Biochemist: What are the two sequences?

Structural biologist: The target is the regulatory protein RecX from Bacteroidota, possibly a single domain of it: MKLANWGVEPEKAQTILEHLEDENFLSEKRFAKMYTTSKVNQNKWGKVRIELELMKRNIPEKYISEAINEIDEEKYLKNFNVLVSFKSKESLDLNPLIRKQKIIAFLISKGYEEDYIQQNFHI

The starting binder is a nanobody, numbered sequentially along its chain: EVQLVESGGGLVQAGGSLRLSCAASGSISRIYSTGWYRQAPGKQRVVVASIFFDGSTEYSNSVKGRFTISRDNAKNTVYLQMNSLKPEDTAVYYCWLLKISGGGYWGQGTQVTVSS

A model of the two together, with the target as the first chain:
Amino acid sequence: MKLANWGVEPEKAQTILEHLEDENFLSEKRFAKMYTTSKVNQNKWGKVRIELELMKRNIPEKYISEAINEIDEEKYLKNFNVLVSFKSKESLDLNPLIRKQKIIAFLISKGYEEDYIQQNFHI
Amino acid sequence: EVQLVESGGGLVQAGGSLRLSCAASGSISRIYSTGWYRQAPGKQRVVVASIFFDGSTEYSNSVKGRFTISRDNAKNTVYLQMNSLKPEDTAVYYCWLLKISGGGYWGQGTQVTVSS
Repeated sequence: MKLANWGVEPEKAQTILEHLEDENFLSEKRFAKMYTTSKVNQNKWGKVRIELELMKRNIPEKYISEAINEIDEEKYLKNFNVLVSFKSKESLDLNPLIRKQKIIAFLISKGYEEDYIQQNFHI
Repeated sequence: EVQLVESGGGLVQAGGSLRLSCAASGSISRIYSTGWYRQAPGKQRVVVASIFFDGSTEYSNSVKGRFTISRDNAKNTVYLQMNSLKPEDTAVYYCWLLKISGGGYWGQGTQVTVSS
């Protein structure tokens, strides 16, 4: 975020820029937390999809990491299991292997990490 | 662990075309999404095109119909075909890659300059 060359009187420009950057970072940090909480609670999104959408919104990587690390892991697992149950019931008349593949694809589309799926997905 | 190298930038007259390439190397697992963003001098970066694990694509309104993103999985390369270029397309173009396991990577960027 500090890559811009402002090209004005250095000391005055630097002080003004630091003030503006601090206010912008605080706003971006708050947005990242609010966005993450909303998407977990309302949409049951996984961390990968949240990471992508925050990246698209120009949020610095450290605020993305902080917001994702603050996710309630118990809620995250509950959401995961709800989605597995929902998709399993929707696919009951399919070949079991095909049903498993569809559930996994669905979880990936919601943004759940591949290793998290491997660790927590039970038939 | 993943390295991204962009190429294909340069100077082109308005109305012209360029094709950008982004080659990925290193420990590449399955990809959740990859794409391109651009940053013009003094402006915030803007995502211009994305391609997802299921093959679906998204474009910003400013480039729809002019730019096409595509992927060659055998070469671990994503392309951005840019047609009908305009001076406002002048920017540094960066690719990104986001793994299905999480974790994003960014390239170093390639300059595209469109003269009127």

Biochemist: Where does it sit?

Structural biologist: Against a RecX helix carrying V48, R49, E51, L52, M55 and K56, and the neighbouring I108, S109 and E114. The structures and every change in binding are computed, and no measurement confirms them.

Biochemist: Trial 1 is R30H/F53W/G103H. What do those nanobody residues touch?

Structural biologist: R30 in CDR1 forms a salt bridge with target E114, F53 in CDR2 rests on target I108 and S109, and G103 in CDR3 hydrogen-bonds through its backbone to target E51. Predicted affinity falls sharply. No reliable binding mode emerges, and the three effects cannot be separated.

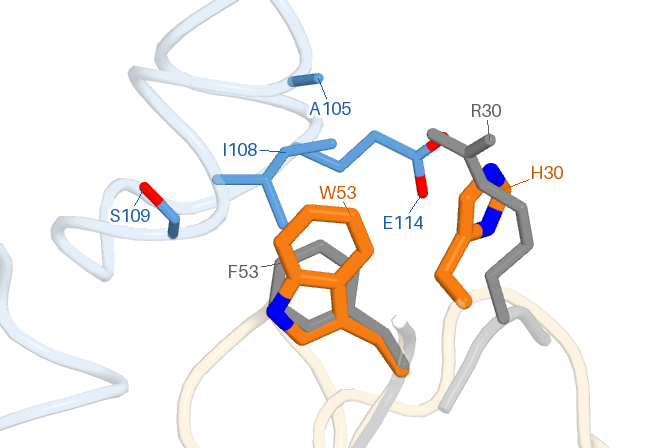
F53W and R30H, overlaid on the parent's pose near target I108, S109 and E114, with old side chains gray, new ones orange and target residues blue. Here and below, any dashes link polar atoms that lie close in one sampled model; the description keeps to bonds found in a majority of the models.

Biochemist: And S33A/G103P?

Structural biologist: The nanobody's S33 only grazes target L52, while G103 bonds to target E51. Predicted binding is far weaker, with no dependable pose. Proline lacks an amide hydrogen and restricts the backbone, which may disrupt that bond.

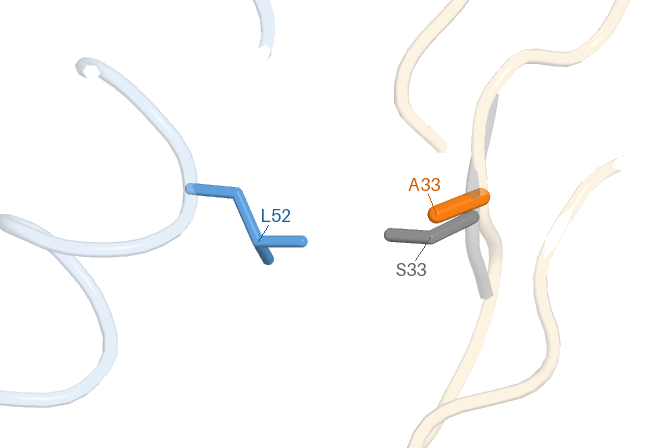
S33A beside target L52.

Biochemist: What about Y32F/S33G/K99R?

Structural biologist: Y32 in CDR1 lies against target V48, R49, L52 and I108; S33 and K99 make only glancing contacts. This variant is predicted to bind more tightly and becomes the parent. F32 packs on target V48 and I108, G33 has no steady contact, and R99 still skims target V48. Dropping the hydroxyl may suit this greasy patch, but no mutation is tested alone.

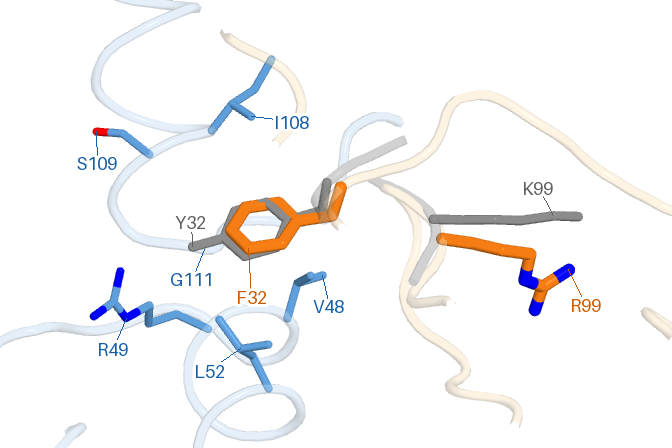
Y32F and K99R with target V48, R49, L52 and I108.

Biochemist: Trial 4 is R30S/F53N.

Structural biologist: R30 pairs with target E114, and F53 covers target I108 and S109. The change is predicted to be strongly deleterious, and the binder has no clear placement. Small polar side chains probably replace neither the charge nor the ring.

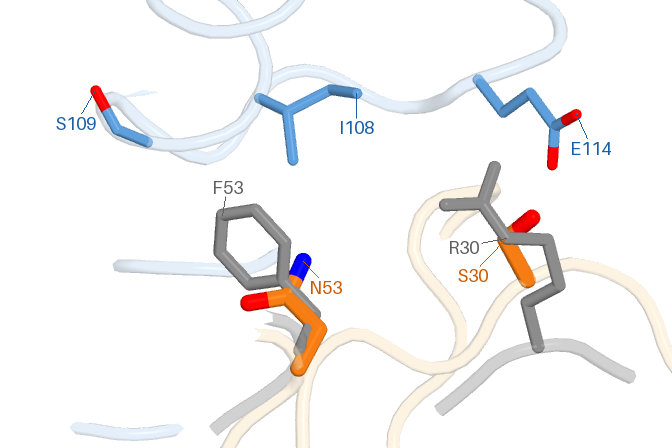
F53N and R30S near target I108, S109 and E114.

Biochemist: How does F52L/F53L/Y105S fare?

Structural biologist: The two CDR2 rings lie on target L52 and on target I108 and S109, respectively; Y105 has no steady partner. Predicted affinity falls. Leucine 52 keeps its contact, but leucine 53 hardly reaches target I108. Binder F32 shifts from I108 toward target R49 and G111, and binder G104 loses its backbone bond to target E51. Thinner packing on I108 may contribute.

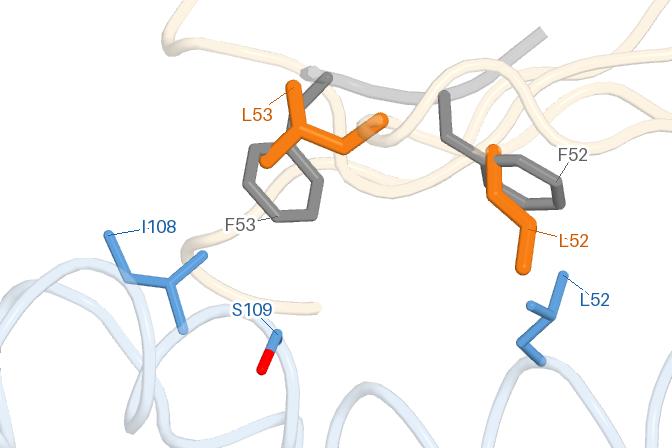
F53L and F52L against target L52, I108 and S109.

Biochemist: Next is R30H/G102M/G103N.

Structural biologist: R30 pairs with target E114, G102 brushes target V48 and E51, and G103 bonds to E51. The variant is predicted to bind much more weakly and finds no convincing pose. CDR3 may need its glycines to lie close to the helix.

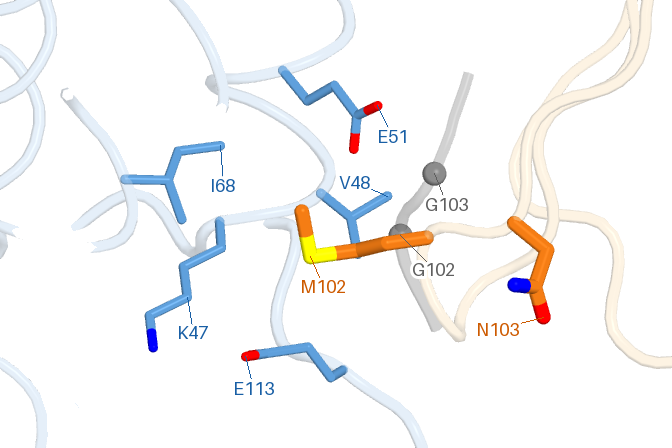
G102M and G103N near target V48 and E51.

Biochemist: And S101G/G103A/Y105T?

Structural biologist: S101 lightly touches target V48, E113 and D115, G103 bonds to target E51, and Y105 has no lasting contact. Predicted binding is again far weaker, with the pose unresolved. Even a methyl group may be too much at 103, though the other mutations could contribute.

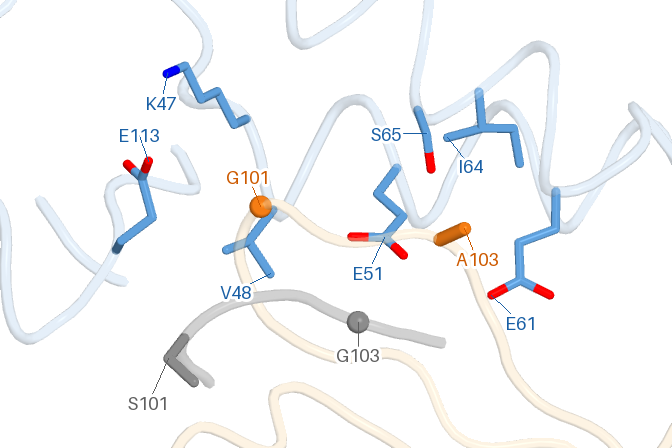
S101G and G103A overlaid on the parent's pose near target V48, E51 and E113.

Biochemist: What happens with R30T/F52I/G104P?

Structural biologist: R30 pairs with target E114, F52 packs on target L52, and G104 has a backbone bond to target E51. Together they are predicted to be about neutral, so the parent stays. T30 has no steady contact, I52 only grazes target L52, and binder F32 and F53 leave target I108. P104 now packs on target M55, which may offset the losses. The R30 salt bridge looks dispensable here.

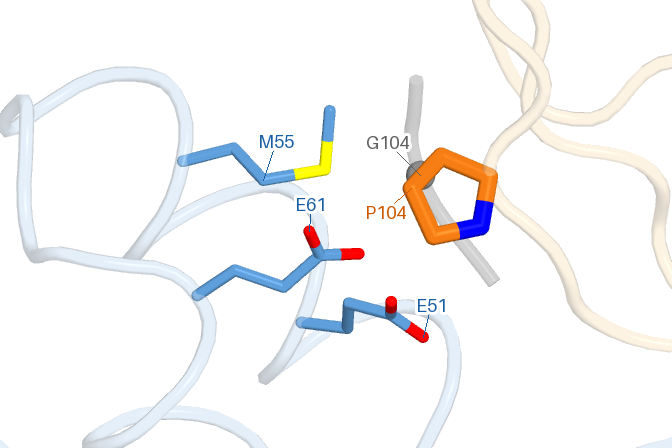
G104P near target E51, M55 and E61.

Biochemist: Trial 9 is S29F/E58Y/G103D.

Structural biologist: The nanobody's S29 makes no steady contact, its E58 forms a salt bridge with target K56, and G103 bonds to target E51. Predicted affinity falls steeply, and no pose is trustworthy. Losing an ion pair and placing an acid beside E51 could both hurt.

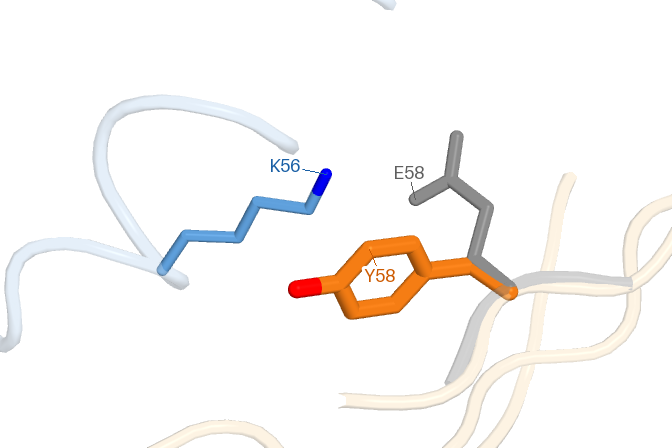
E58Y overlaid on the parent's pose beside target K56.

Biochemist: What about F52D alone?

Structural biologist: The ring at 52 rests on target L52. Replacing it is predicted to be beneficial, and this becomes the parent. D52 still touches target L52 and adds a salt bridge to target K56, despite sitting near target E53. Binder R45 gains a hydrogen bond to target N58, F32 trades target I108 for R49 and G111, and R30 loses its salt bridge. An acid probably suits this spot because target R49 and K56 flank it.

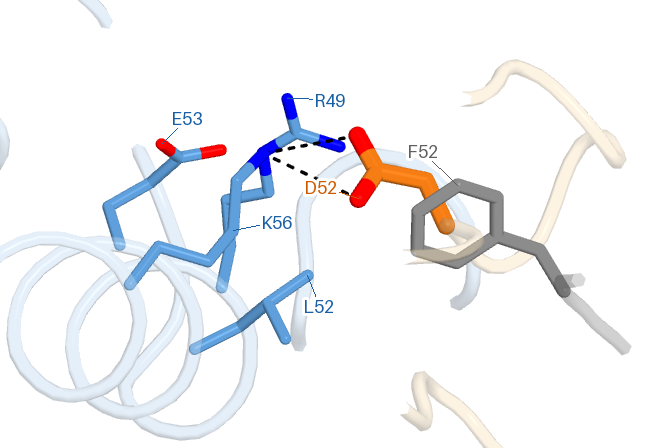
F52D among target R49, L52, E53 and K56.

Biochemist: Then S50R/G103D?

Structural biologist: The binder's S50 just brushes target K56, and G103 bonds to target E51. This pair is predicted to bind far more weakly, without a credible pose. Each mutation puts a charge near a like one, so repulsion is plausible.

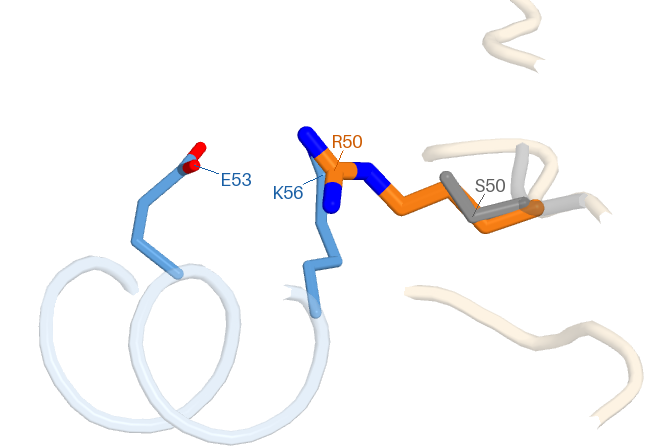
S50R overlaid on the parent's pose near target E53 and K56.

Biochemist: Trial 12 is R30M/L98K/I100F.

Structural biologist: R30 now only grazes target I108. In CDR3, L98 packs on target V48, E51, L52 and M55, and I100 on target E114. Predicted binding is much weaker. K98 gains a salt bridge to target E51 but loses L52 and M55. F100 packs on target I108, which binder F53 leaves, and M30 has no steady partner. The ion pair probably cannot repay burying a charge and losing nonpolar packing.

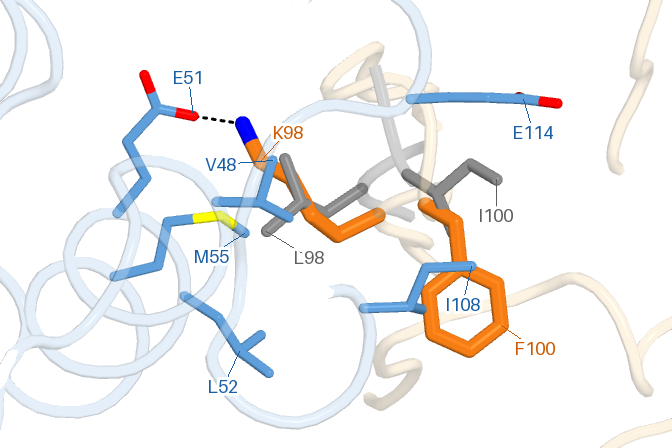
L98K and I100F with target V48, E51, L52, M55, I108 and E114.

Biochemist: And F32L/G104A?

Structural biologist: F32 spans target V48, R49, L52 and G111, and G104 bonds to target E51. These are predicted to be highly deleterious, leaving the pose uncertain. Proline was tolerated at 104, so the lost ring is the likelier cause.

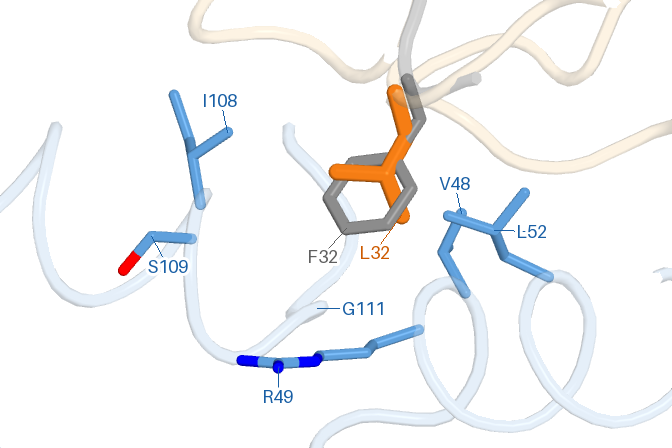
F32L facing target V48, R49, L52 and G111.

Biochemist: What does S101N/G104V do?

Structural biologist: S101 skims target V48 and E113, and G104 has its backbone bond to target E51. Predicted affinity rises, making this the parent. N101 hydrogen-bonds to the backbone of target E114 and D115 and to the D115 side chain, while V104 packs on target M55. Binder V46 and V47 take over from R45 at target N58. The longer polar reach and added nonpolar contact may both help.

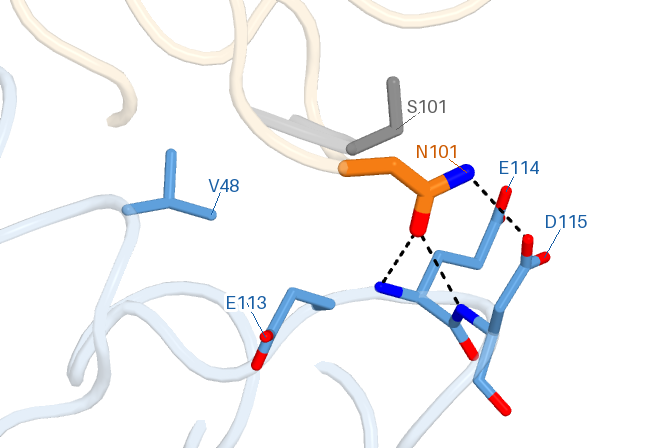
S101N near target V48, E113, E114 and D115.

Biochemist: Trial 15 is R30Y/F32L/S50N.

Structural biologist: In this parent R30 again pairs with target E114, F32 fills its patch, and S50 brushes target K56. The variant is predicted to bind much more weakly, with no settled pose. F32L is shared with trial 13, adding to the suspicion that the ring matters.

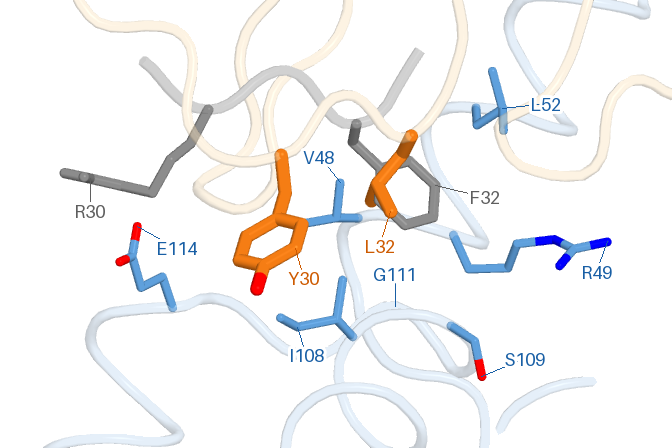
F32L and R30Y with target V48, R49, L52, G111 and E114.

Biochemist: How about F32V/G102L?

Structural biologist: F32 covers target V48, R49, L52 and G111, and G102 lightly touches target V48 and E51. Predicted affinity falls heavily, and the placement is unreliable. Valine may underfill one spot while leucine crowds the other.

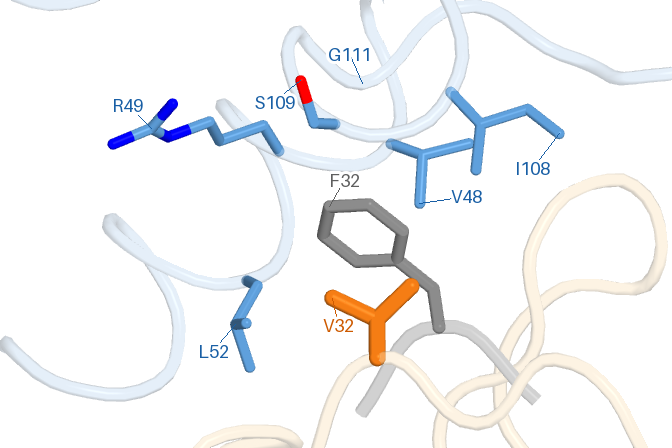
F32V facing target V48, R49, L52 and G111.

Biochemist: And F32A/R99G/N101V?

Structural biologist: F32 sits on the same patch, R99 skims target V48, and N101 bonds to target E114 and D115. Predicted binding is far weaker. A32 hardly reaches target V48 and L52, G99 still only skims V48, and V101 loses the hydrogen bonds. Two anchors are probably weakened at once.

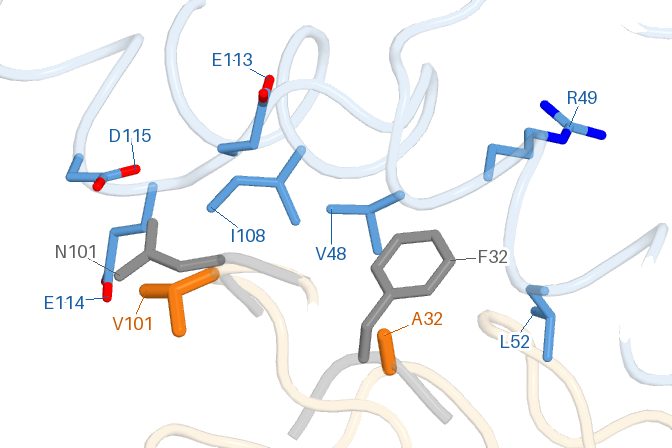
F32A and N101V with target V48, L52, E114 and D115.

Biochemist: What about L98W/G102F?

Structural biologist: L98 packs on target V48, E51 and L52, with G102 brushing the first two. The pair is predicted to be severely deleterious, and no firm pose results. Two large rings probably overfill the space against the helix.

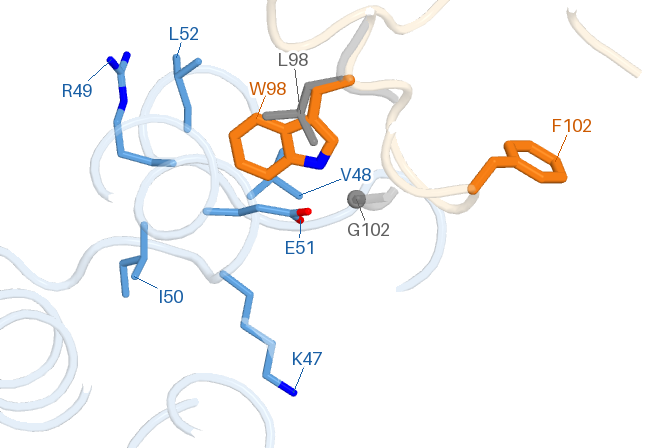
L98W and G102F overlaid on the parent's pose near target V48, E51 and L52.

Biochemist: Which design is best overall?

Structural biologist: The one from trial 14, carrying Y32F/S33G/F52D/K99R/S101N/G104V. It is predicted to bind far more tightly than the start, with a confidently modelled interface in which D52 now pairs with target R49.

Its sequence is: EVQLVESGGGLVQAGGSLRLSCAASGSISRIFGTGWYRQAPGKQRVVVASIDFDGSTEYSNSVKGRFTISRDNAKNTVYLQMNSLKPEDTAVYYCWLLRINGGVYWGQGTQVTVSS

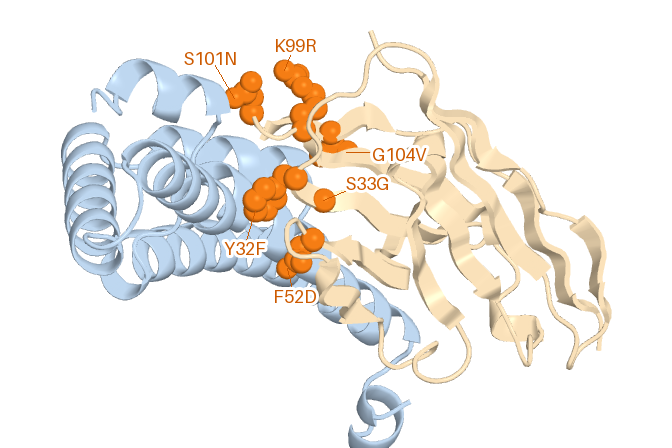
The final complex, with the target pale blue, the binder pale orange and side chains that differ from the start as orange spheres.

Biochemist: So what does this target want from a binder?

Structural biologist: The predictions favor nonpolar cover for target V48, L52, M55 and I108, supplied by binder F32, F53, W96, L98, I100, V104 and W106. Around that core they favor acids at binder 52 and 58, facing target R49 and K56, and an asparagine at 101 to hydrogen-bond with target E114 and D115. Only F52D is tested alone, so the other preferences are inferences.

They also favor keeping glycine at binder 103, against target E51, since every variant replacing it lacks a reliable pose. They argue against smaller side chains at binder 32 and 53, bulk at 102, and a charge or large ring at 98.